# Fitting a helical minibinder to a YlbF family regulator

The surface this binder covers on its target, a YlbF family regulator from Eubacteriales, is almost entirely helical. It mixes leucine, methionine and aromatic side chains with glutamines, asparagines and charged groups.

Target sequence: MNNEAIKQKTNELAELLRNSDEHRIYLDAKTRAYGNESTRRLLDEYRILQTRVQAGTLAGADCREEMTKLQKMGELLQLDFAASEYLFAQYALNNVLGDIYRQLAAAVDADLSILED

The 73-residue minibinder meets it with two helices and starts as: SEEELEKIIEAFKKFHRKARILRRAVEENVEERIKEEGEEKAGKIKFAGKIIFSQWKGNLIIELLKDIEKILN

Predicted structure:
């Protein structure tokens, strides 16, 4: 395996992401949202509940009630302009990351399937 | 090495398993809320669900990248 070539391409990809419009928009939106005290508190509460529901769901716990609360908090946050701007920018950036992941996963699965099956 | 490759495959499989579980949980909750609150609110409910899963997917990707980094040094 040529690790040096892989590392070089990985660094190039990271640089493209660092300089992407999605990353810049996300950073700007985060700064504006977290600069407002009331918005920051709502986002912090949302993040805490989100983390708890994620962990509980993966552990097999019944988190339906907590999930509904989390969704309603998300809807409330979307009424706050700065929070909505931040959450949408984060969503857009995460989609870029998800697309990159999908391409890498497909390539790895295909190669590994041929070699390991 | 073959041991490193095997660990990387396991990390990817773990990610996919967790992503499926979390996506299903969000989708089921979205479906239940739409039935309860009505189709006129469906767009808002679906979008809130997309935001939640997007952040969970991001968390899982970060976990995966940390696992791979540890395997490779």
């Amino acid at each position: 395996m040529n690790n040096e070539a892989i590392k070089q391409k990985t660094n190039e990809l990271a640089e493209l992401l660092r300089n992407s419009d999605e990353h810049r928009i996300y950073l700007d939106a985060k700064t504006r949202a977290y600069g407002n005290e009331s918005t920051r508190r709502l986002l912090d509460e949302y993040r805490i509940l989100q983390t708890r529901v994620q962990a509980g769901t993966l552990a097999g716990a019944d988190c339906r009630e907590e999930m509904t609360k989390l969704q309603k908090m998300g809807e409330l946050l979307q009424l706050d302009f700065a929070a909505s701007e931040y959450l949408f920018a984060q969503y857009a950036l995460n989609n870029v990351l998800g697309d990159i992941y999908r391409q890498l996963a497909a390539a790895v699965d295909a190669d590994l399937s041929i070699l390991e099956d | 090495s073959e041991e490193e490759l095997e660990k990387i495959i396991e990390a990817f499989k773990k990610f996919h398993r967790k992503a499926r579980i979390l996506r299903r949980a969000v989708e089921e909750n979205v479906e239940e809320r739409i039935k309860e609150e009505g189709e006129e609110k469906a767009g808002k409910i679906k979008f809130a669900g997309k935001i939640i899963f997007s952040q969970w997917k991001g968390n899982l990707i970060i976990e995966l990248l940390k696992d791979i980094e540890k395997i490779l040094n």

None of these binders has been made or assayed, so all structures and outcomes are predictions. Each trial alters the best design so far and is compared with it. Changes always refer to binder residues.

## Around target Q50 and the neighbouring rim

What does W56Q + K57E do in the binder's second helix? The modelled interaction gets stronger, and both changes are kept. Binder Q56 gives up tryptophan's contacts with target V53 and M67, and hydrogen-bonds to the side chain of target Q50 instead of its backbone. Binder K57 has no steady partner, whereas E57 forms a salt bridge with target R102. That pairing may outweigh the lost packing, but neither change is tried alone.

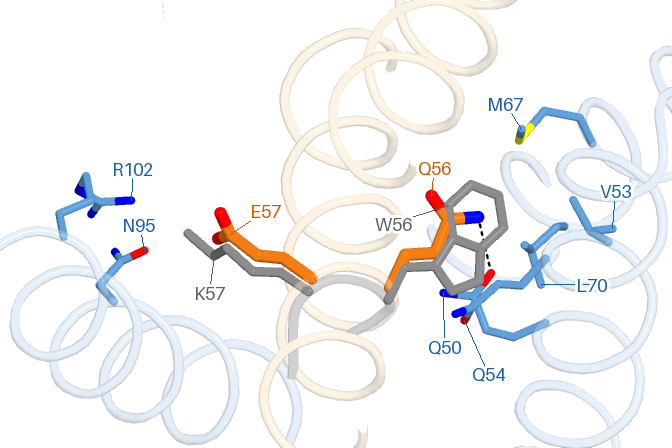
W56Q + K57E near target Q50, Q54 and R102, with old side chains gray, new ones orange and target residues blue. These views use one predicted model apiece and draw its polar contacts as dashes; some don't hold up in repeat predictions, and the text doesn't count them.

How does N29D + I45V fare? Computed binding goes down, so the pair is dropped. In the binder's first helix, D29 retains asparagine's contacts with target M67 and T68 but loses the hydrogen bond to the target R64 backbone, plausibly because aspartate lacks an amide donor. Binder V45, replacing a barely engaged isoleucine, gains a backbone hydrogen bond to target Q71.

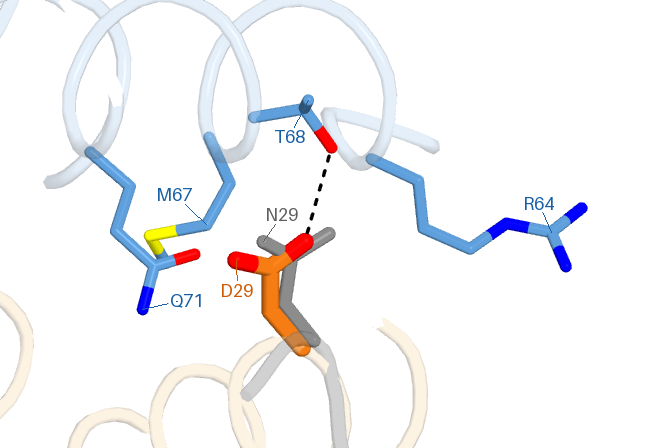
N29D beside target R64, M67 and T68.

What follows from K18R + Q55M + E57Y? The set is predicted to diminish binding and is discarded. Binder R18 rests on target L58 as lysine does. Binder M55 touches target Y46 and Q50 but cannot reproduce glutamine's hydrogen bonds to those residues and Q90, while binder Y57 forfeits the salt bridge to target R102. These polar losses are the likely cost.

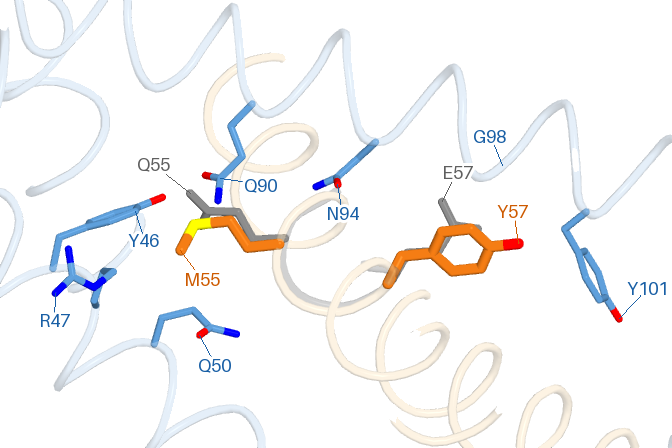
Q55M + E57Y with target Y46, Q50, Q90 and Y101.

What happens with I52D + L72F? The modelled interface deteriorates sharply, and neither change stays. Binder I52 lies against target M67, L70 and Q71, with a backbone hydrogen bond to target Q50. Aspartate trades all this for a hydrogen bond to target Q71. Placing a charge among nonpolar side chains is probably costly, even though binder F72 gains contact with target N3 and I6.

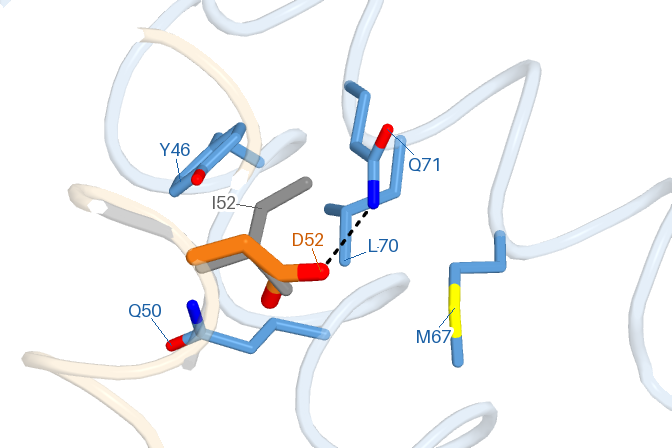
I52D among target Q50, M67, L70 and Q71.

## The polar patches at target N94 and E75

How does the design respond to K18H + S54D? Computed binding falls steeply, and the pair is rejected. Binder H18 still meets target L58. Binder D54 keeps serine's contact with target Y91 and a side-chain hydrogen bond to target N94, but loses the backbone bond to N94. Nearby, binder Q56 and E57 let go of target Q50 and R102, suggesting that a larger, charged residue unsettles this stretch.

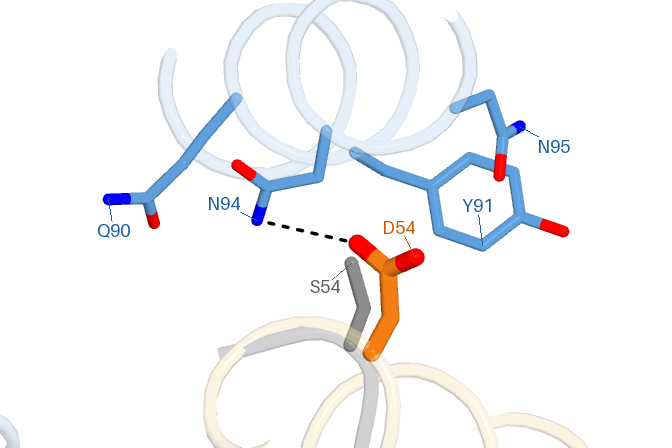
S54D next to target Y91 and N94.

What is the effect of N29D + R33K? It is predicted to be damaging and is not adopted. Binder D29 still touches target M67 but loses the hydrogen bonds to target R64 and T68. Binder R33 lies along target Q71 and K72 and pairs with E75, whereas lysine turns to target T68. Keeping a positive charge evidently does not guarantee the same salt bridge.

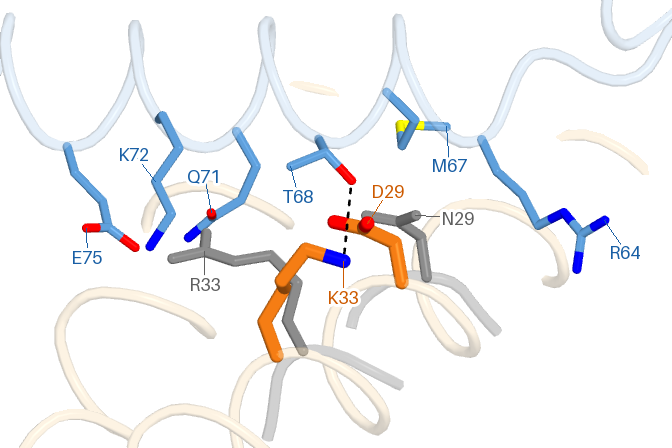
N29D + R33K with target M67, T68, Q71 and E75.

Where does F47W + Q55V lead? The modelled interaction gets weaker, so both are set aside. Binder W47 keeps phenylalanine's contact with target Q78 but not with F88. Binder V55 touches target Q50 without glutamine's hydrogen bonds to target Y46, Q50 and Q90. Like the methionine trial, this hints that position 55 needs a polar tip, although neither trial isolates it.

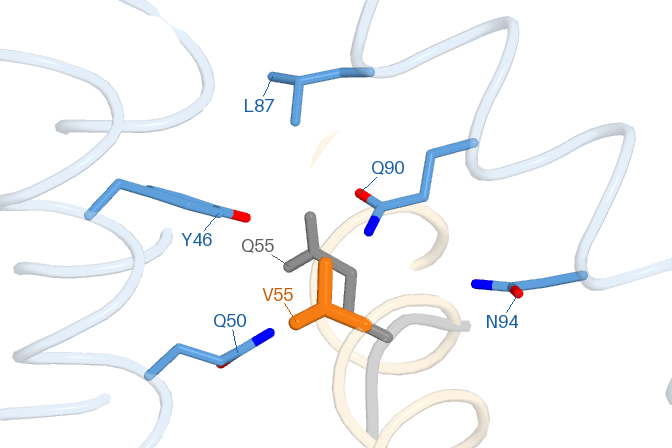
Q55V facing target Y46, Q50 and Q90.

What comes of R33Y + S54A? Computed binding drops, leaving the best design so far unchanged. Binder Y33 lies against target T68, Q71 and K72 but has no charge to pair with target E75. Binder A54 preserves the contact with target Y91 and the backbone bond to target N94, yet lacks the hydroxyl for serine's side-chain bond. Either polar loss could matter.

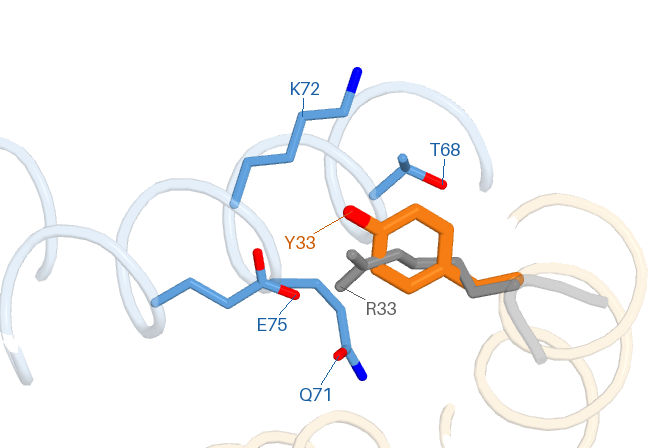
R33Y alongside target T68, Q71, K72 and E75.

## The patch at target M67 and L70

What does I52F + N59H + L64Y bring? The set is predicted to be severely damaging and is discarded. Binder F52 still meets target M67, L70 and Q71, but its backbone bond to target Q50 is gone, perhaps because the ring needs more room. Binder H59 loses asparagine's hydrogen bond to target Q54, and binder Y64 loses leucine's contact with target Y101, so the cause may be shared.

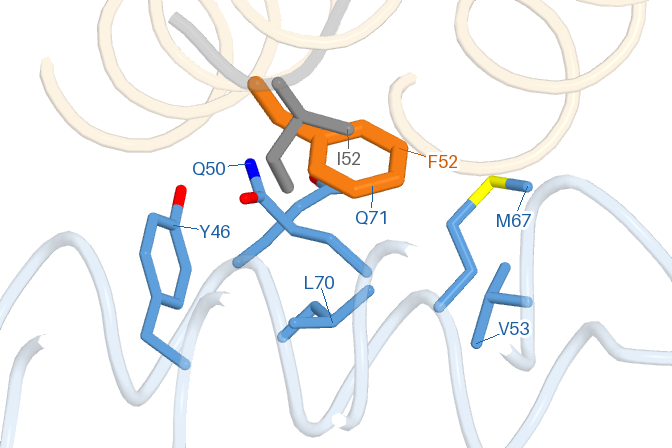
I52F with target Q50, M67, L70 and Q71.

And what about K44E + I52F? The modelled interaction becomes much weaker, and neither is kept. Binder F52 contacts target Q50, M67 and L70, again without the backbone hydrogen bond. Binder K44 only grazes target E75, and glutamate puts a like charge beside it. Repulsion plausibly adds to a poor fit of the ring.

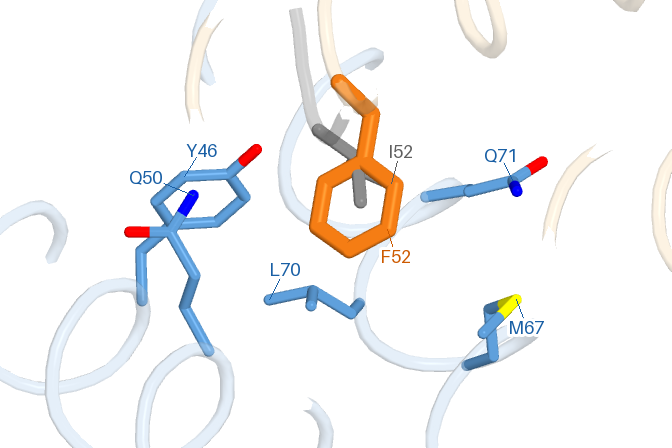
I52F near target Y46, Q50, M67 and L70.

How does I21L + A25H + I45V turn out? The modelled interface deteriorates, so none is carried forward. Binder H25 reaches further than alanine, touching target T57, C63 and M67 and hydrogen-bonding to T57. Binder V45 again bonds through its backbone to target Q71. However, binder L21 leaves target L58, and binder N29 and R33 lose their links to target R64 and Q71. The new contacts may come at the expense of existing ones.

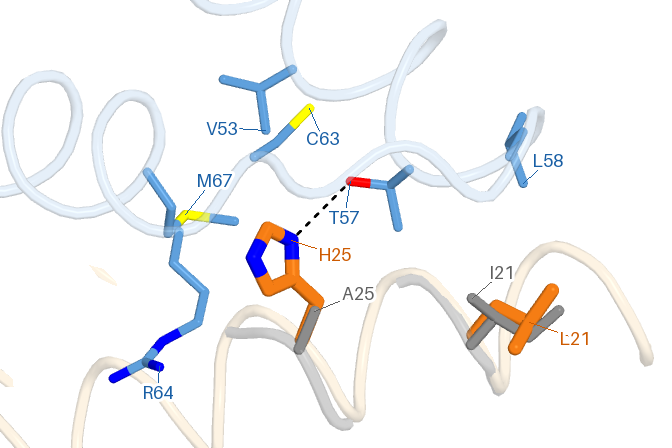
I21L + A25H by target T57, L58, C63 and M67.

## From target L79 back toward R64

What results from E4T + R20K + K44F? The combination is predicted to boost binding, and all three join the best design so far. Where lysine hardly engages, binder F44 lies against target E75, Q78 and L79 and makes a backbone hydrogen bond to Q78. Binder T4 settles against target M1, while binder K20 only brushes the target's C-terminal tail. The ring's coverage of nonpolar atoms is a plausible contributor, though not isolated. The predicted gain comes despite binder E57 losing its salt bridge and binder N29 its bond to target R64.

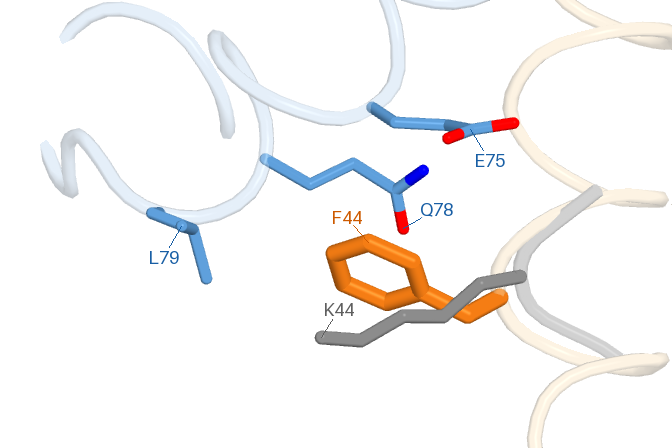
K44F beside target E75, Q78 and L79.

What does K50N + I52V + L72M do? Computed binding goes down, and the set is dropped. Binder position 50 stays at the fringe of target Y91. Binder V52 keeps the backbone bond to target Q50 and the contacts with L70 and Q71 but, a carbon shorter than isoleucine, misses target M67. Binder M72 loses leucine's hold on target N3 and I6. Looser packing at either site could explain the result.

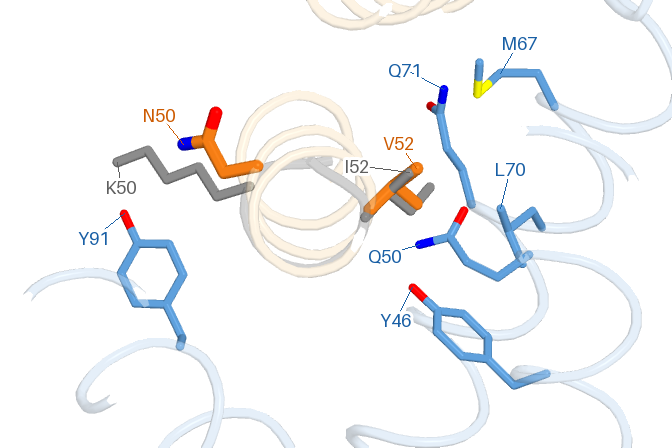
K50N + I52V with target M67, L70, Q71 and Y91.

How does N29V + L72A compare? It is predicted to be tolerated, with computed binding about level, and the best design so far stands. Binder V29 exchanges the hydrogen bond to target T68 for wider packing across target R64, M67, T68 and Q71. Binder A72 still touches target I6 but loses the backbone bond to target N3. Gains and losses appear to cancel.

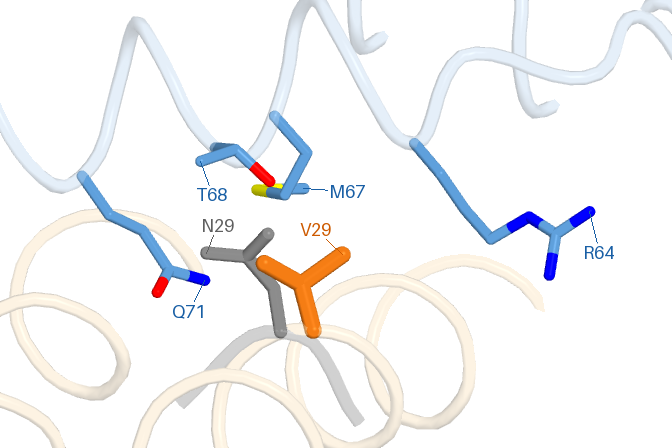
N29V among target R64, M67, T68 and Q71.

## Between target Q54 and N94

What is the outcome of L22Y + S54N? The modelled interaction weakens, so the pair is left behind. Binder Y22 stays on target Q54 and T57 but swaps L58 for M67. Binder N54 keeps serine's partners and adds hydrogen bonds to target N95 and the Y91 backbone, while binder F44 loses target Q78. The lost contacts may outweigh the added bonds, but the picture is inconclusive.

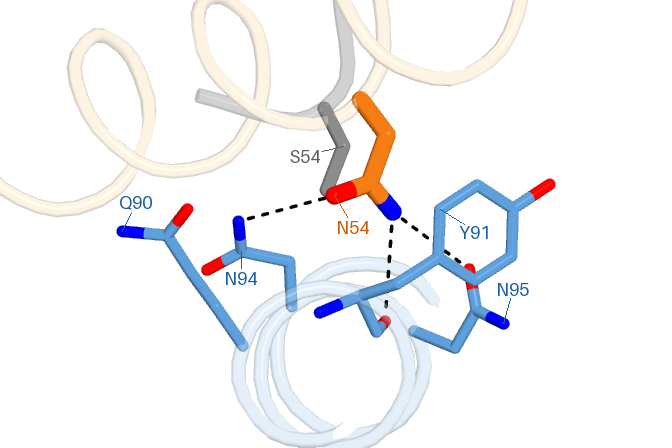
S54N near target Y91, N94 and N95.

What happens with Q56W + G58A? The modelled interface improves, and both changes are kept. The restored binder W56 hydrogen-bonds to the target Q50 backbone and extends beyond glutamine's contacts with target Q50 and Q54 to V53, M67 and L70. Binder A58 sets a methyl group against target N94, which glycine scarcely reaches, and alanine generally favors helices. Either change may contribute, so the first trial's gain need not mean that glutamine suits position 56 better.

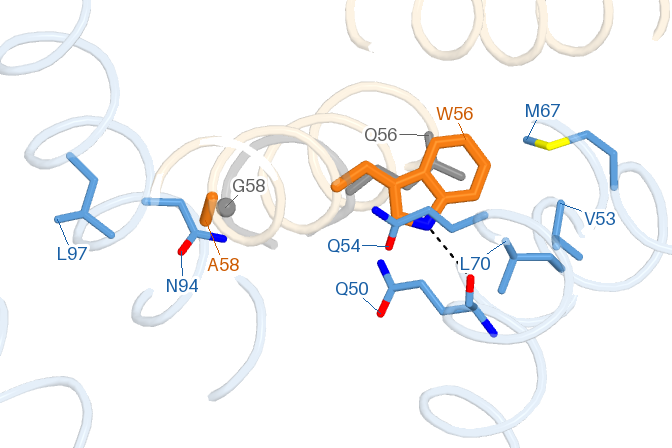
Q56W + G58A with target Q50, V53, M67, L70 and N94.

## The whole interface

The best design overall carries E4T + R20K + K44F + K57E + G58A, with W56 back in place. Its computed binding is far stronger than that of the starting design, and its interface is confidently predicted.

Its sequence is: SEETLEKIIEAFKKFHRKAKILRRAVEENVEERIKEEGEEKAGFIKFAGKIIFSQWEANLIIELLKDIEKILN

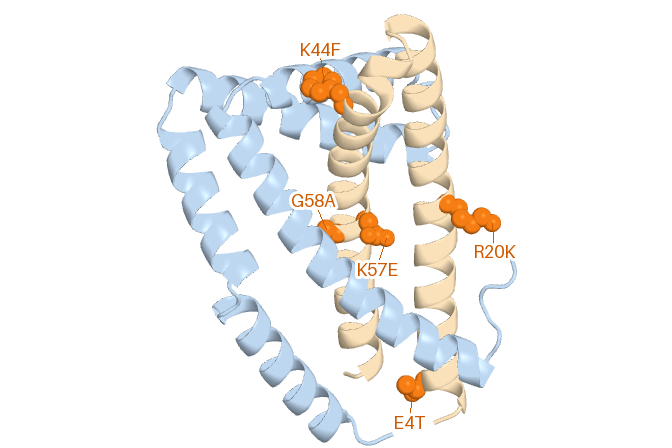
The whole final complex, with the target pale blue, the binder pale orange and side chains that differ from the start as orange spheres.

The predictions favor closely fitted nonpolar side chains on the binder's second helix. Isoleucine at 52 and tryptophan at 56 cover target M67 and L70, phenylalanine at 44 reaches target Q78 and L79, and alanine at 58 meets target N94. Binder F12, F15, I61 and L64 gather around target Y101, while binder I21 and L22 cover target L58, though several of these positions are never varied.

Among polar binder residues, the models favor a small serine at 54 for target N94, amides at 55 and 59 for target Q90 and Q54, and arginine at 33 for target E75. Glutamate at 57 pairs with target R102 again in the final complex. Binder position 29 appears to accept asparagine or valine.

Because every trial combines changes, these preferences are inferences. On the binder, the predictions argue most strongly against combinations that put aspartate or phenylalanine at 52, aspartate at 54, or glutamate at 44. They also disfavor those that shorten I52, make position 55 nonpolar, put aspartate at 29, or replace R33.